The nanobody in this study covered a surface of mixed character on a lactadherin-like protein from Dendronephthya gigantea, where a hydrophobic patch lay between acidic residues and a group of arginine-rich loops. All structures and binding outcomes described here came from computation, not experiment.

Target sequence: MVNTIPCKAGEKTLGVEDNKKVKDSQLTSSSYWKTSHSAAYGRVFNHSGKWGRGWRAGIDNKNQWIQVDLGEKEVVSGIATQRGRYYQNHDHACLVKTYSVEHSLNGTTFESYKDGGVDKIFDGNSDYKTIVKNVLFPPITARYIRIHPVSWHVNICMRIELYGCY

Starting nanobody: DVQLVESGGGLVQPGGSLRLSCAASGDIGLIVRMGWYRQAPGKQRELVATISYFGLKKYADSVKGRFTISRDNAKNTVYLQMNSLRPEDTAVYYCNALMLDDGDDLLDYWGQGTLVTVSS

The predicted pose of the binder on its target:
């Protein structure tokens, strides 16, 4: 169950799902396995990958990230994550189990999202079906959001959506 | 299996309003998107409006500003509020639900349709 929504006037999707709202060029990553797993495939419900689904990092280590450029400053209130698929069968699931978040106004100077002075580690996905939402409380004012995988199953792969305030 | 049941169609005068409902029941998995399509006699089925799991709404240009899609999460139900109806809105309106299976493949489900007639 998600905690209190941090927005006074309600919460909305920021539309990462829709490439007309958040264009493919606004999704970037530290690395990717193949072009069919680039950051542009890392939006929730993306089904267009030839073999797999989602962004897949080129190297499975803690130095990887996927980034959303929101195009303008937004109040970001939440993150939803979905598992990926590294190949064509349902049992080829890959997913990010835990992650941290960085944010930026300018795209070059990033700050970690903290809870009580320490980097917040969010629980991500653990099964094939669930979309997991994490609330950012307090919310962040940012243009750029980076998701940094901390632990994963099989490979670093994910699809994401962001929430903001009205 | 999944069933989609539409309601709310009927005869209405130009300028009038109708509210369509579509309830999903059965073995409901993750519903990625629900929406409404319509088909007039002799024409292809066309998109009217969709609403995603996250609440992202899309509308056909011909209905923007007149139609509003919404959903009730507790009831697995999608609604289409149709205002300022015109004769060209006359069609059979079909509910659609797009679901993910365990393999992350998309499955479409369709209702049987509800007739909307806009005529004096």
């Amino acid at each position: 169950m998600v905690n209190t929504i941090p927005c006074k006037a309600g919460e909305k999707t920021l539309g990462v799902e829709d490439n007309k709202k958040v264009k493919d060029s606004q999704l970037t990553s530290s690395s990717y396995w193949k072009t069919s797993h680039s950051a542009a495939y890392g939006r929730v419900f993306n089904h267009s990958g030839k073999w797999g689904r989602g962004w897949r990092a080129g190297i499975d280590n803690k130095n990887q990230w996927i980034q959303v450029d929101l195009g303008e400053k937004e109040v970001v209130s939440g993150i939803a994550t979905q598992r990926g698929r590294y190949y064509q069968n349902h049992d080829h699931a890959c997913l990010v189990k835990t992650y941290s978040v960085e944010h930026s106004l300018n795209g070059t100077t990033f700050e970690s999202y903290k809870d009580g002075g320490v980097d917040k580690i969010f629980d991500g996905n653990s099964d094939y079906k669930t979309i997991v939402k994490n609330v950012l409380f307090p919310p962040i004012t940012a243009r750029y959001i980076r998701i940094h995988p901390v632990s994963w199953h099989v490979n670093i792969c994910m699809r994401i959506e962001l929430y903001g305030c009205y | 299996d999944v069933q989609l049941v539409e309601s709310g169609g009927g005869l209405v005068q130009p300028g009038g309003s109708l509210r369509l409902s579509c309830a999903a029941s059965g073995d409901i998995g993750l519903i990625v998107r629900m929406g409404w399509y319509r088909q007039a006699p002799g024409k292809q089925r066309e998109l009217v409006a969709t609403i995603s799991y996250f609440g992202l709404k899309k509308y056909a240009d011909s209905v923007k500003g007149r139609f509003t899609i919404s959903r009730d999460n507790a009831k697995n139900t999608v609604y289409l509020q149709m205002n300022s109806l015109r004769p060209e809105d006359t069609a059979v309106y079909y509910c659609n639900a797009l679901m993910l299976d365990d393999g992350d493949d998309l499955l479409d489900y369709w209702g049987q349709g509800t007739l909307v007639t806009v005529s004096s």

Residues were numbered sequentially along each chain, without an antibody numbering scheme. At the start, binder L30 and V32 (CDR1), Y53 and F54 (CDR2) and L100 (CDR3) gathered around target F45. CDR2 also reached the target's E17 and D18, while aspartates in CDR3 faced its R53, K129 and R159. This design was the first lead, and each trial was made from, and compared with, the current lead. All mutations were in the binder.

## Trial 1

L56V+D104G+D105Y was computed to be highly unfavorable. Binder L56 had rested against target T13, D18 and K21, D104 had formed salt bridges with R53 and R159, and D105 had paired with R53. The variant could not be placed reliably, but removing acidic groups from beside the arginines was a plausible cause.

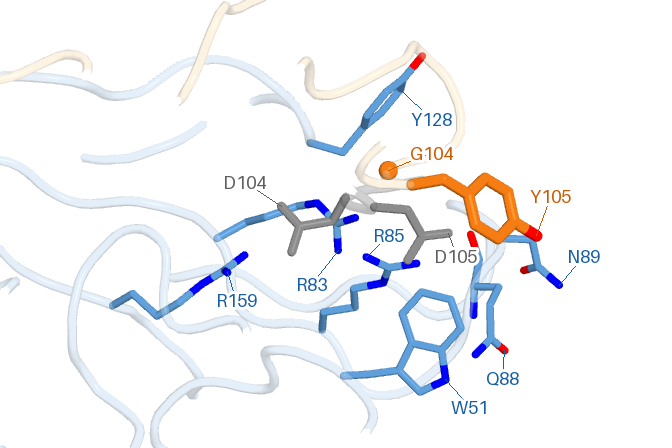
D104G and D105Y near target R83, R85 and R159, with old side chains in gray, new ones in orange and target residues in blue. The close-ups each come from a single predicted structure, whose polar contacts are dashed; a bond that most other predictions lack is treated as absent in the text.

## Trial 2

With L30N+F54G+D105Q, the modelled interaction became much weaker, and its geometry was uncertain. Binder L30 and F54 had both covered target F45 and I131, with F54 extending to V44, A80, E161 and Y163. A polar amide and a glycine probably left this patch poorly covered, while Q105 lacked the charge that had paired with target R53.

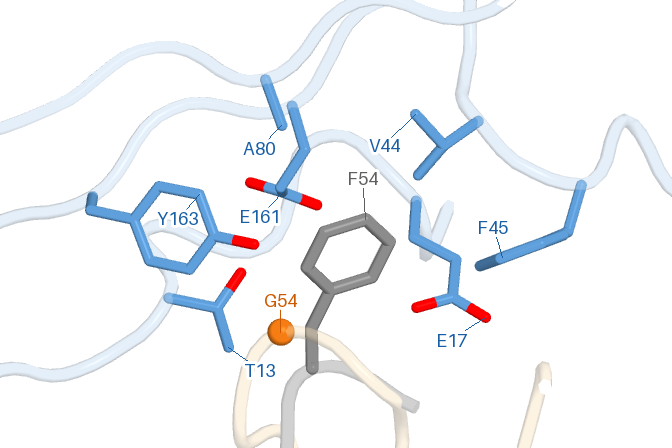
F54G beside target V44, F45, A80 and Y163.

## Trial 3

L30I+K58Y+G103Y gave a predicted gain and became the current lead. Binder I30 kept leucine's hydrophobic contacts with target F45 and I131. Y103 met target H90, replacing glycine's backbone hydrogen bond to R85, whereas Y58 gave up the salt bridge to D18 and found no lasting partner in this model. The new aromatic contact may have outweighed the lost polar ones, although no mutation was tested alone.

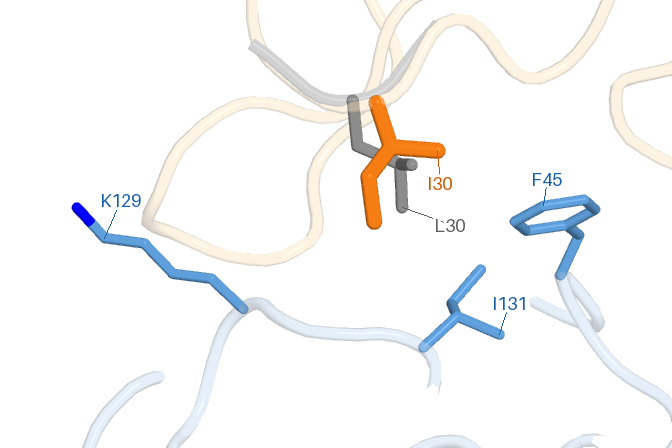
L30I with target F45, K129 and I131.

## Trial 4

A large predicted loss followed F54I+L56W+Y103K, for which no dependable binding mode emerged. Binder F54 had filled the hydrophobic patch, L56 had lain along target E17, D18 and K21, and Y103 had touched H90. Branching close to the backbone at 54, extra bulk at 56 or a positive charge near the target's arginines could each have contributed.

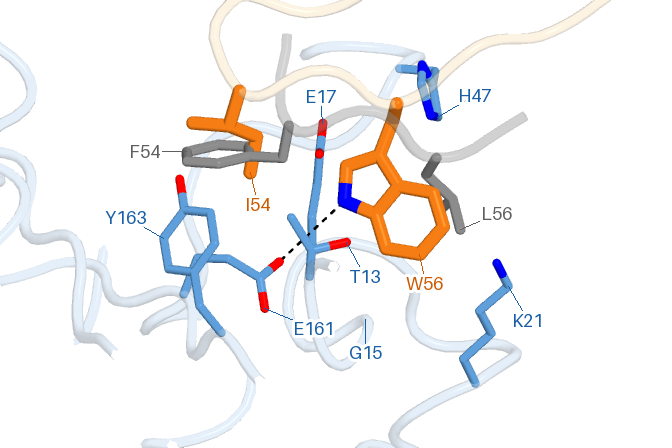
F54I and L56W near target E17, K21, E161 and Y163.

## Trial 5

Y103S+D105F+L106F left predicted binding essentially unchanged, and the current lead stood. Binder S103 only grazed target H90, F105 was as peripheral as the aspartate had become, and F106 took over leucine's contact with H47. Binder D102 regained a backbone hydrogen bond to target R83. Neither the ring at 103 nor the charge at 105 therefore seemed essential.

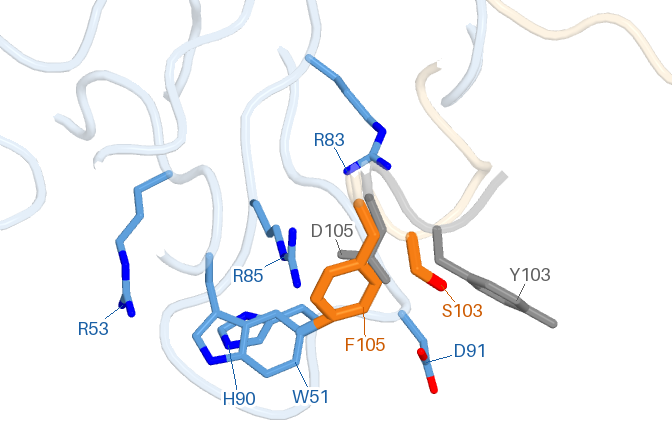
Y103S and D105F near target R53, R85 and H90.

## Trial 6

D104I+D105N+L106F was expected to hurt binding. Binder D104 had hydrogen-bonded to target H47 and formed salt bridges with R53 and R159, whereas isoleucine merely leaned against R85. N105 had no stable contact, and F106 slipped away from H47. Since trial 5 had tolerated changes at 105 and 106, the missing carboxylate at 104 was the likeliest explanation.

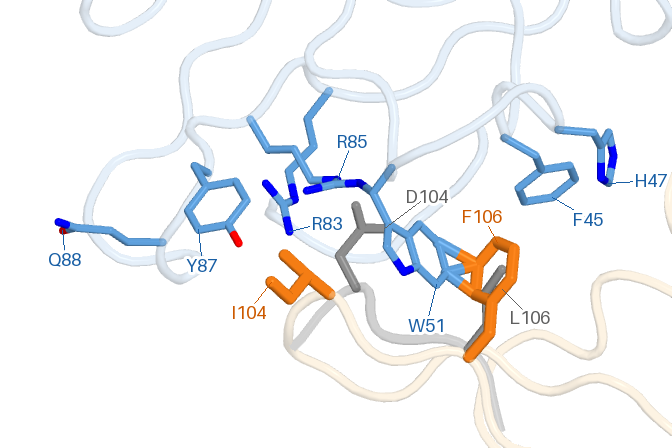
D104I and L106F near target F45, H47 and R85.

## Trial 7

G29F+F54L+L100M was computed to be favorable and was carried forward. Where glycine had offered nothing, binder F29 lay against target K129, whose long aliphatic stem can support a ring. L54 lost phenylalanine's reach to T13 and A80 but kept V44, F45, I131 and E161, and its backbone hydrogen-bonded to Y163. M100 stayed on F45. Binder D104 also gained a salt bridge to target R83 as D102 lost its own to K129, so the benefit could not be assigned to one change.

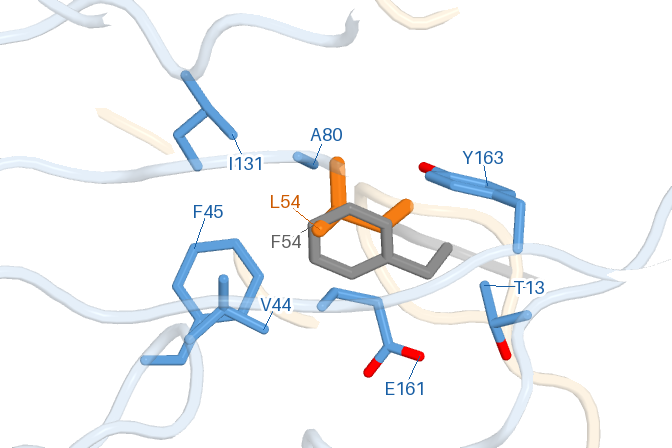
F54L among target V44, F45, I131, E161 and Y163.

## Trial 8

The L56H+D104Y+L106T variant was expected to be a far weaker binder. Binder H56 gained hydrogen bonds to target T13 and D18, but T106 lost H47. Y104 still lay among the target's arginines, yet could not reproduce aspartate's salt bridges to R83, R85 and R159. Filling this site was apparently no substitute for matching its charge.

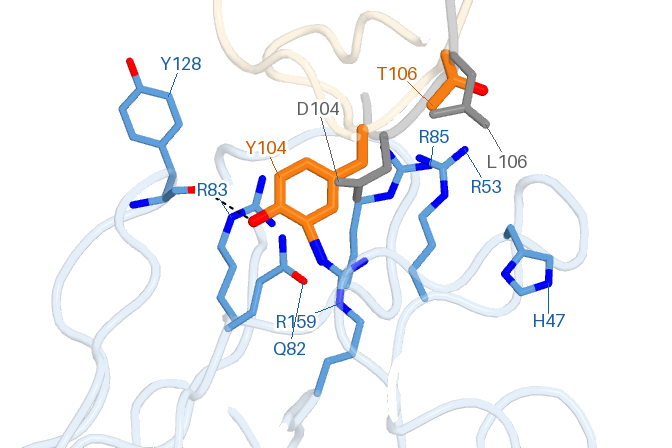
D104Y and L106T with target H47, R53, R83, R85 and R159.

## Trial 9

V32P+L54F+D102E made no appreciable difference to the modelled interaction and was not retained. Binder P32 touched target F45 as valine had, and F54 recovered A80 while losing the backbone bond to Y163. E102 shifted its backbone hydrogen bond from target R85 to R83 and reached Y128. Leucine and phenylalanine thus appeared comparably suited to position 54.

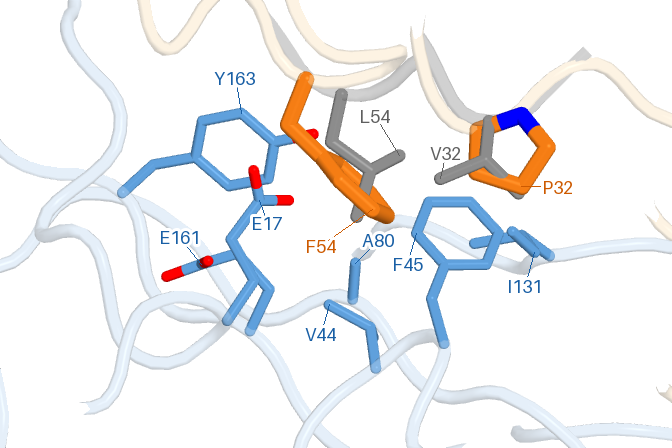
L54F and V32P near target F45, A80, I131 and Y163.

## Trial 10

I31L+K57I+M99L+L107Y was expected to help, and it replaced the current lead. None of these binder positions held a persistent contact with the target before or after, and binder I30 actually loosened from target F45. The contacts did not explain the result, though an indirect effect on loop shape was possible.

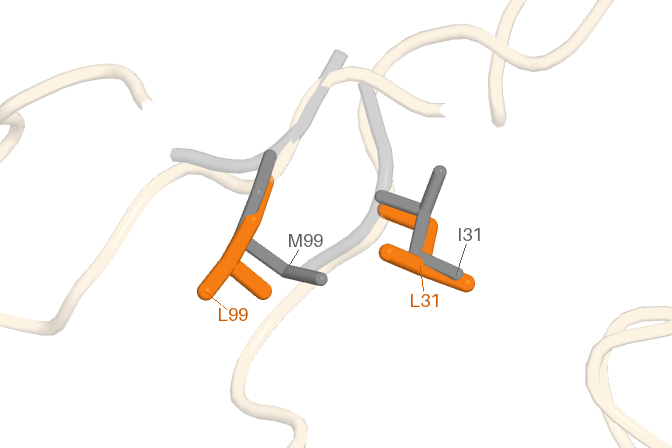
I31L and M99L, with no target residue close enough to be drawn.

## Trial 11

The modelled interaction weakened with I28V+F29Q+D102P. Binder V28 lost a marginal contact with target K129, and the polar Q29 did not maintain phenylalanine's packing there. Proline, which has no backbone amide hydrogen, kept the hydrogen bond from position 102 to target R83 but not that to R85. Either the lost ring or the altered CDR3 backbone could have been responsible.

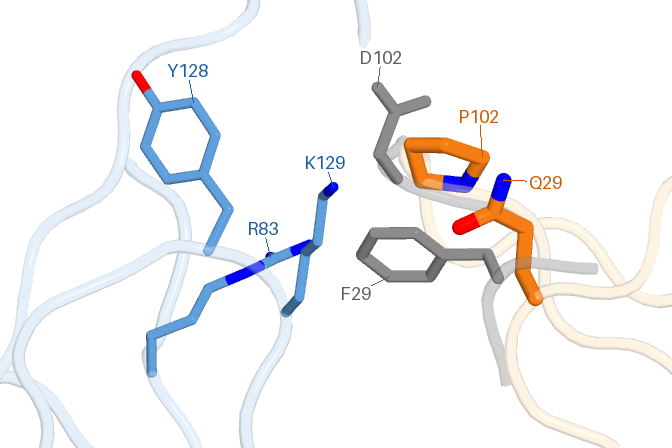
D102P and F29Q near target R83, Y128 and K129.

## Trial 12

D101Y+Y103W+L106F produced a predicted loss. Binder D101 had only brushed target R83, and tyrosine made no regular contact. W103 kept H90 and added a backbone hydrogen bond to R85, while F106 touched both F45 and H47. These richer contacts did not account for the decline, which may have reflected loop crowding or reduced negative charge near the arginines.

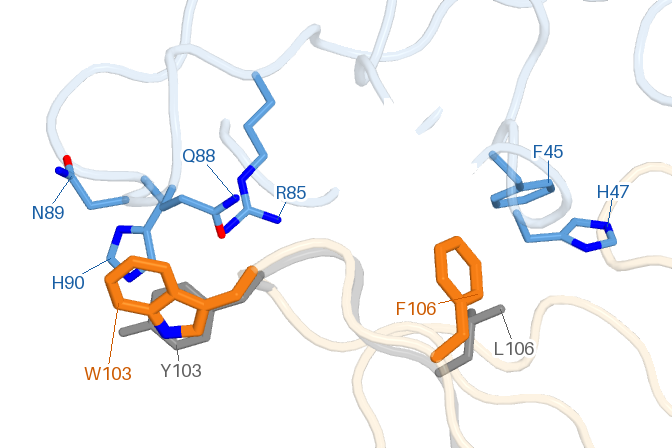
Y103W and L106F with target F45, H47, R85 and H90.

## Trial 13

L54A+D102S+D104E+L106F was computed to be unfavorable. Binder A54 preserved the backbone bond to target Y163 but was too short to cover V44, F45 and I131. S102 lost the backbone bonds to R83 and R85, and the longer E104 kept salt bridges to R83 and R159 but not R85. F106 remained on H47. The uncovered hydrophobic patch and looser hold on the arginines may both have mattered.

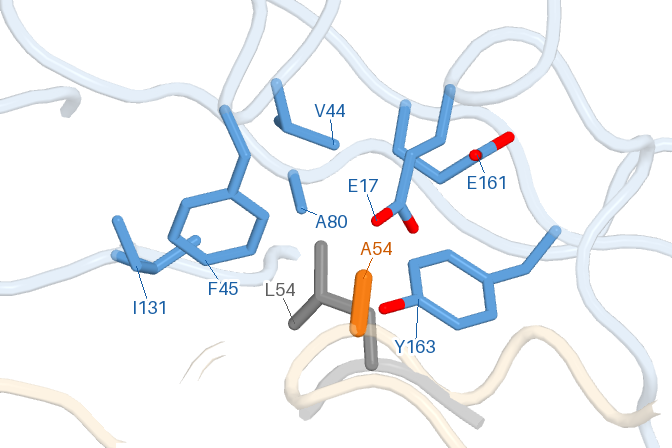
L54A with target V44, F45, I131 and Y163.

## Trial 14

For S52P+Y53I+L56Y+L106T the predicted loss was large, and no trustworthy complex was obtained. Binder S52 had hydrogen-bonded to target E17, which proline could not do, and the Y53 ring had covered F45 and I131. The leucines at 56 and 106 had touched target E17 and K21, and H47, respectively. Disruption of CDR2 seemed likely, but its source could not be isolated.

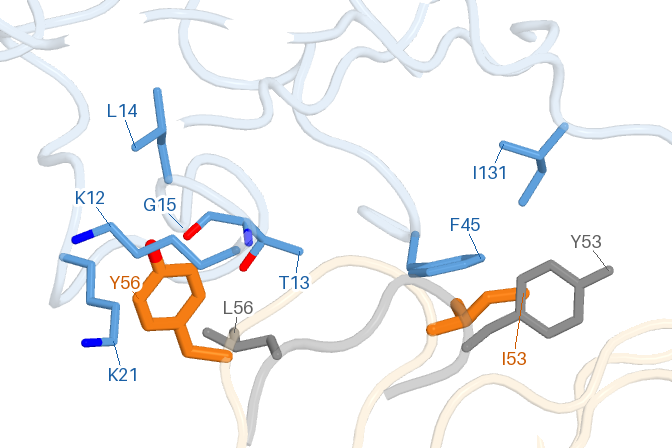
L56Y and Y53I, laid onto the earlier design's pose, near target K21, F45 and I131.

## Trial 15

I30L+L56F+Y58V+D104L was expected to hurt greatly. Binder L30 settled against target F45, although Y53 lost it, and F56 moved from K21 toward G15 and D18. V58 abandoned the hydrogen bond to D18 and the contact with K21 that tyrosine had by then acquired. L104 lay beside target R53 and R83 without any salt bridge, again suggesting that this site needed a negative charge.

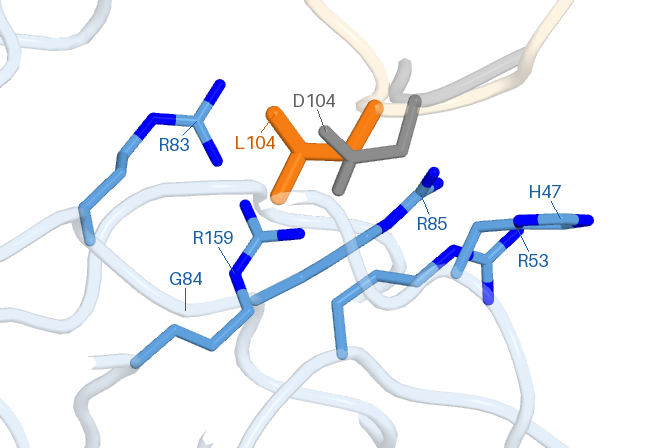
D104L among target R53, R83, R85 and R159.

## The resulting design

The best design overall came from trial 10 and included the mutations of trials 3 and 7. It had a confidently modelled interface and was expected to be a far stronger binder than the starting nanobody.

Final sequence: DVQLVESGGGLVQPGGSLRLSCAASGDIFILVRMGWYRQAPGKQRELVATISYLGLIYYADSVKGRFTISRDNAKNTVYLQMNSLRPEDTAVYYCNALLMDDYDDLYDYWGQGTLVTVSS

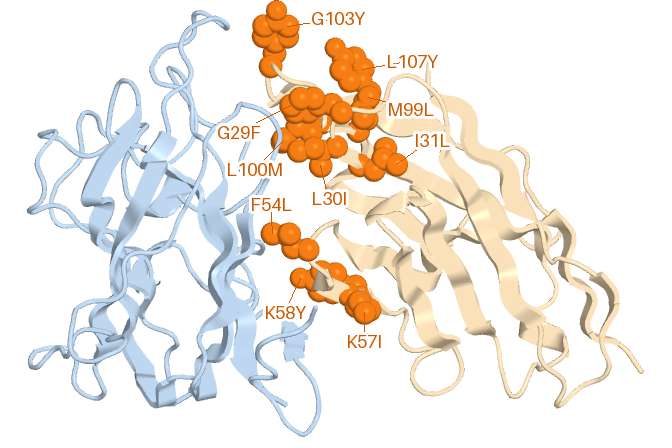
The final complex, with the target in pale blue, the binder in pale orange and side chains that differ from the start as orange spheres.

The predictions favored hydrophobic coverage of target F45 and its neighbors, supplied by binder V32, Y53, M100 and either leucine or phenylalanine at 54. Beside it, they favored aspartate at 104, facing target R83, R85 and R159, with D102 holding the same loop through its backbone. Around the rim, binder F29 met target K129, S52 and Y58 offered hydroxyls to E17 and D18, L56 lay against K21, and Y103 and L106 met H90 and H47. Position 105 appeared more permissive.

The changes to avoid were glycine, alanine or isoleucine at 54 and any tested replacement of L56 or D104, even glutamate at 104. Each appeared only in variants with weaker predicted binding, though always alongside other mutations, so the individual effects remained inferences.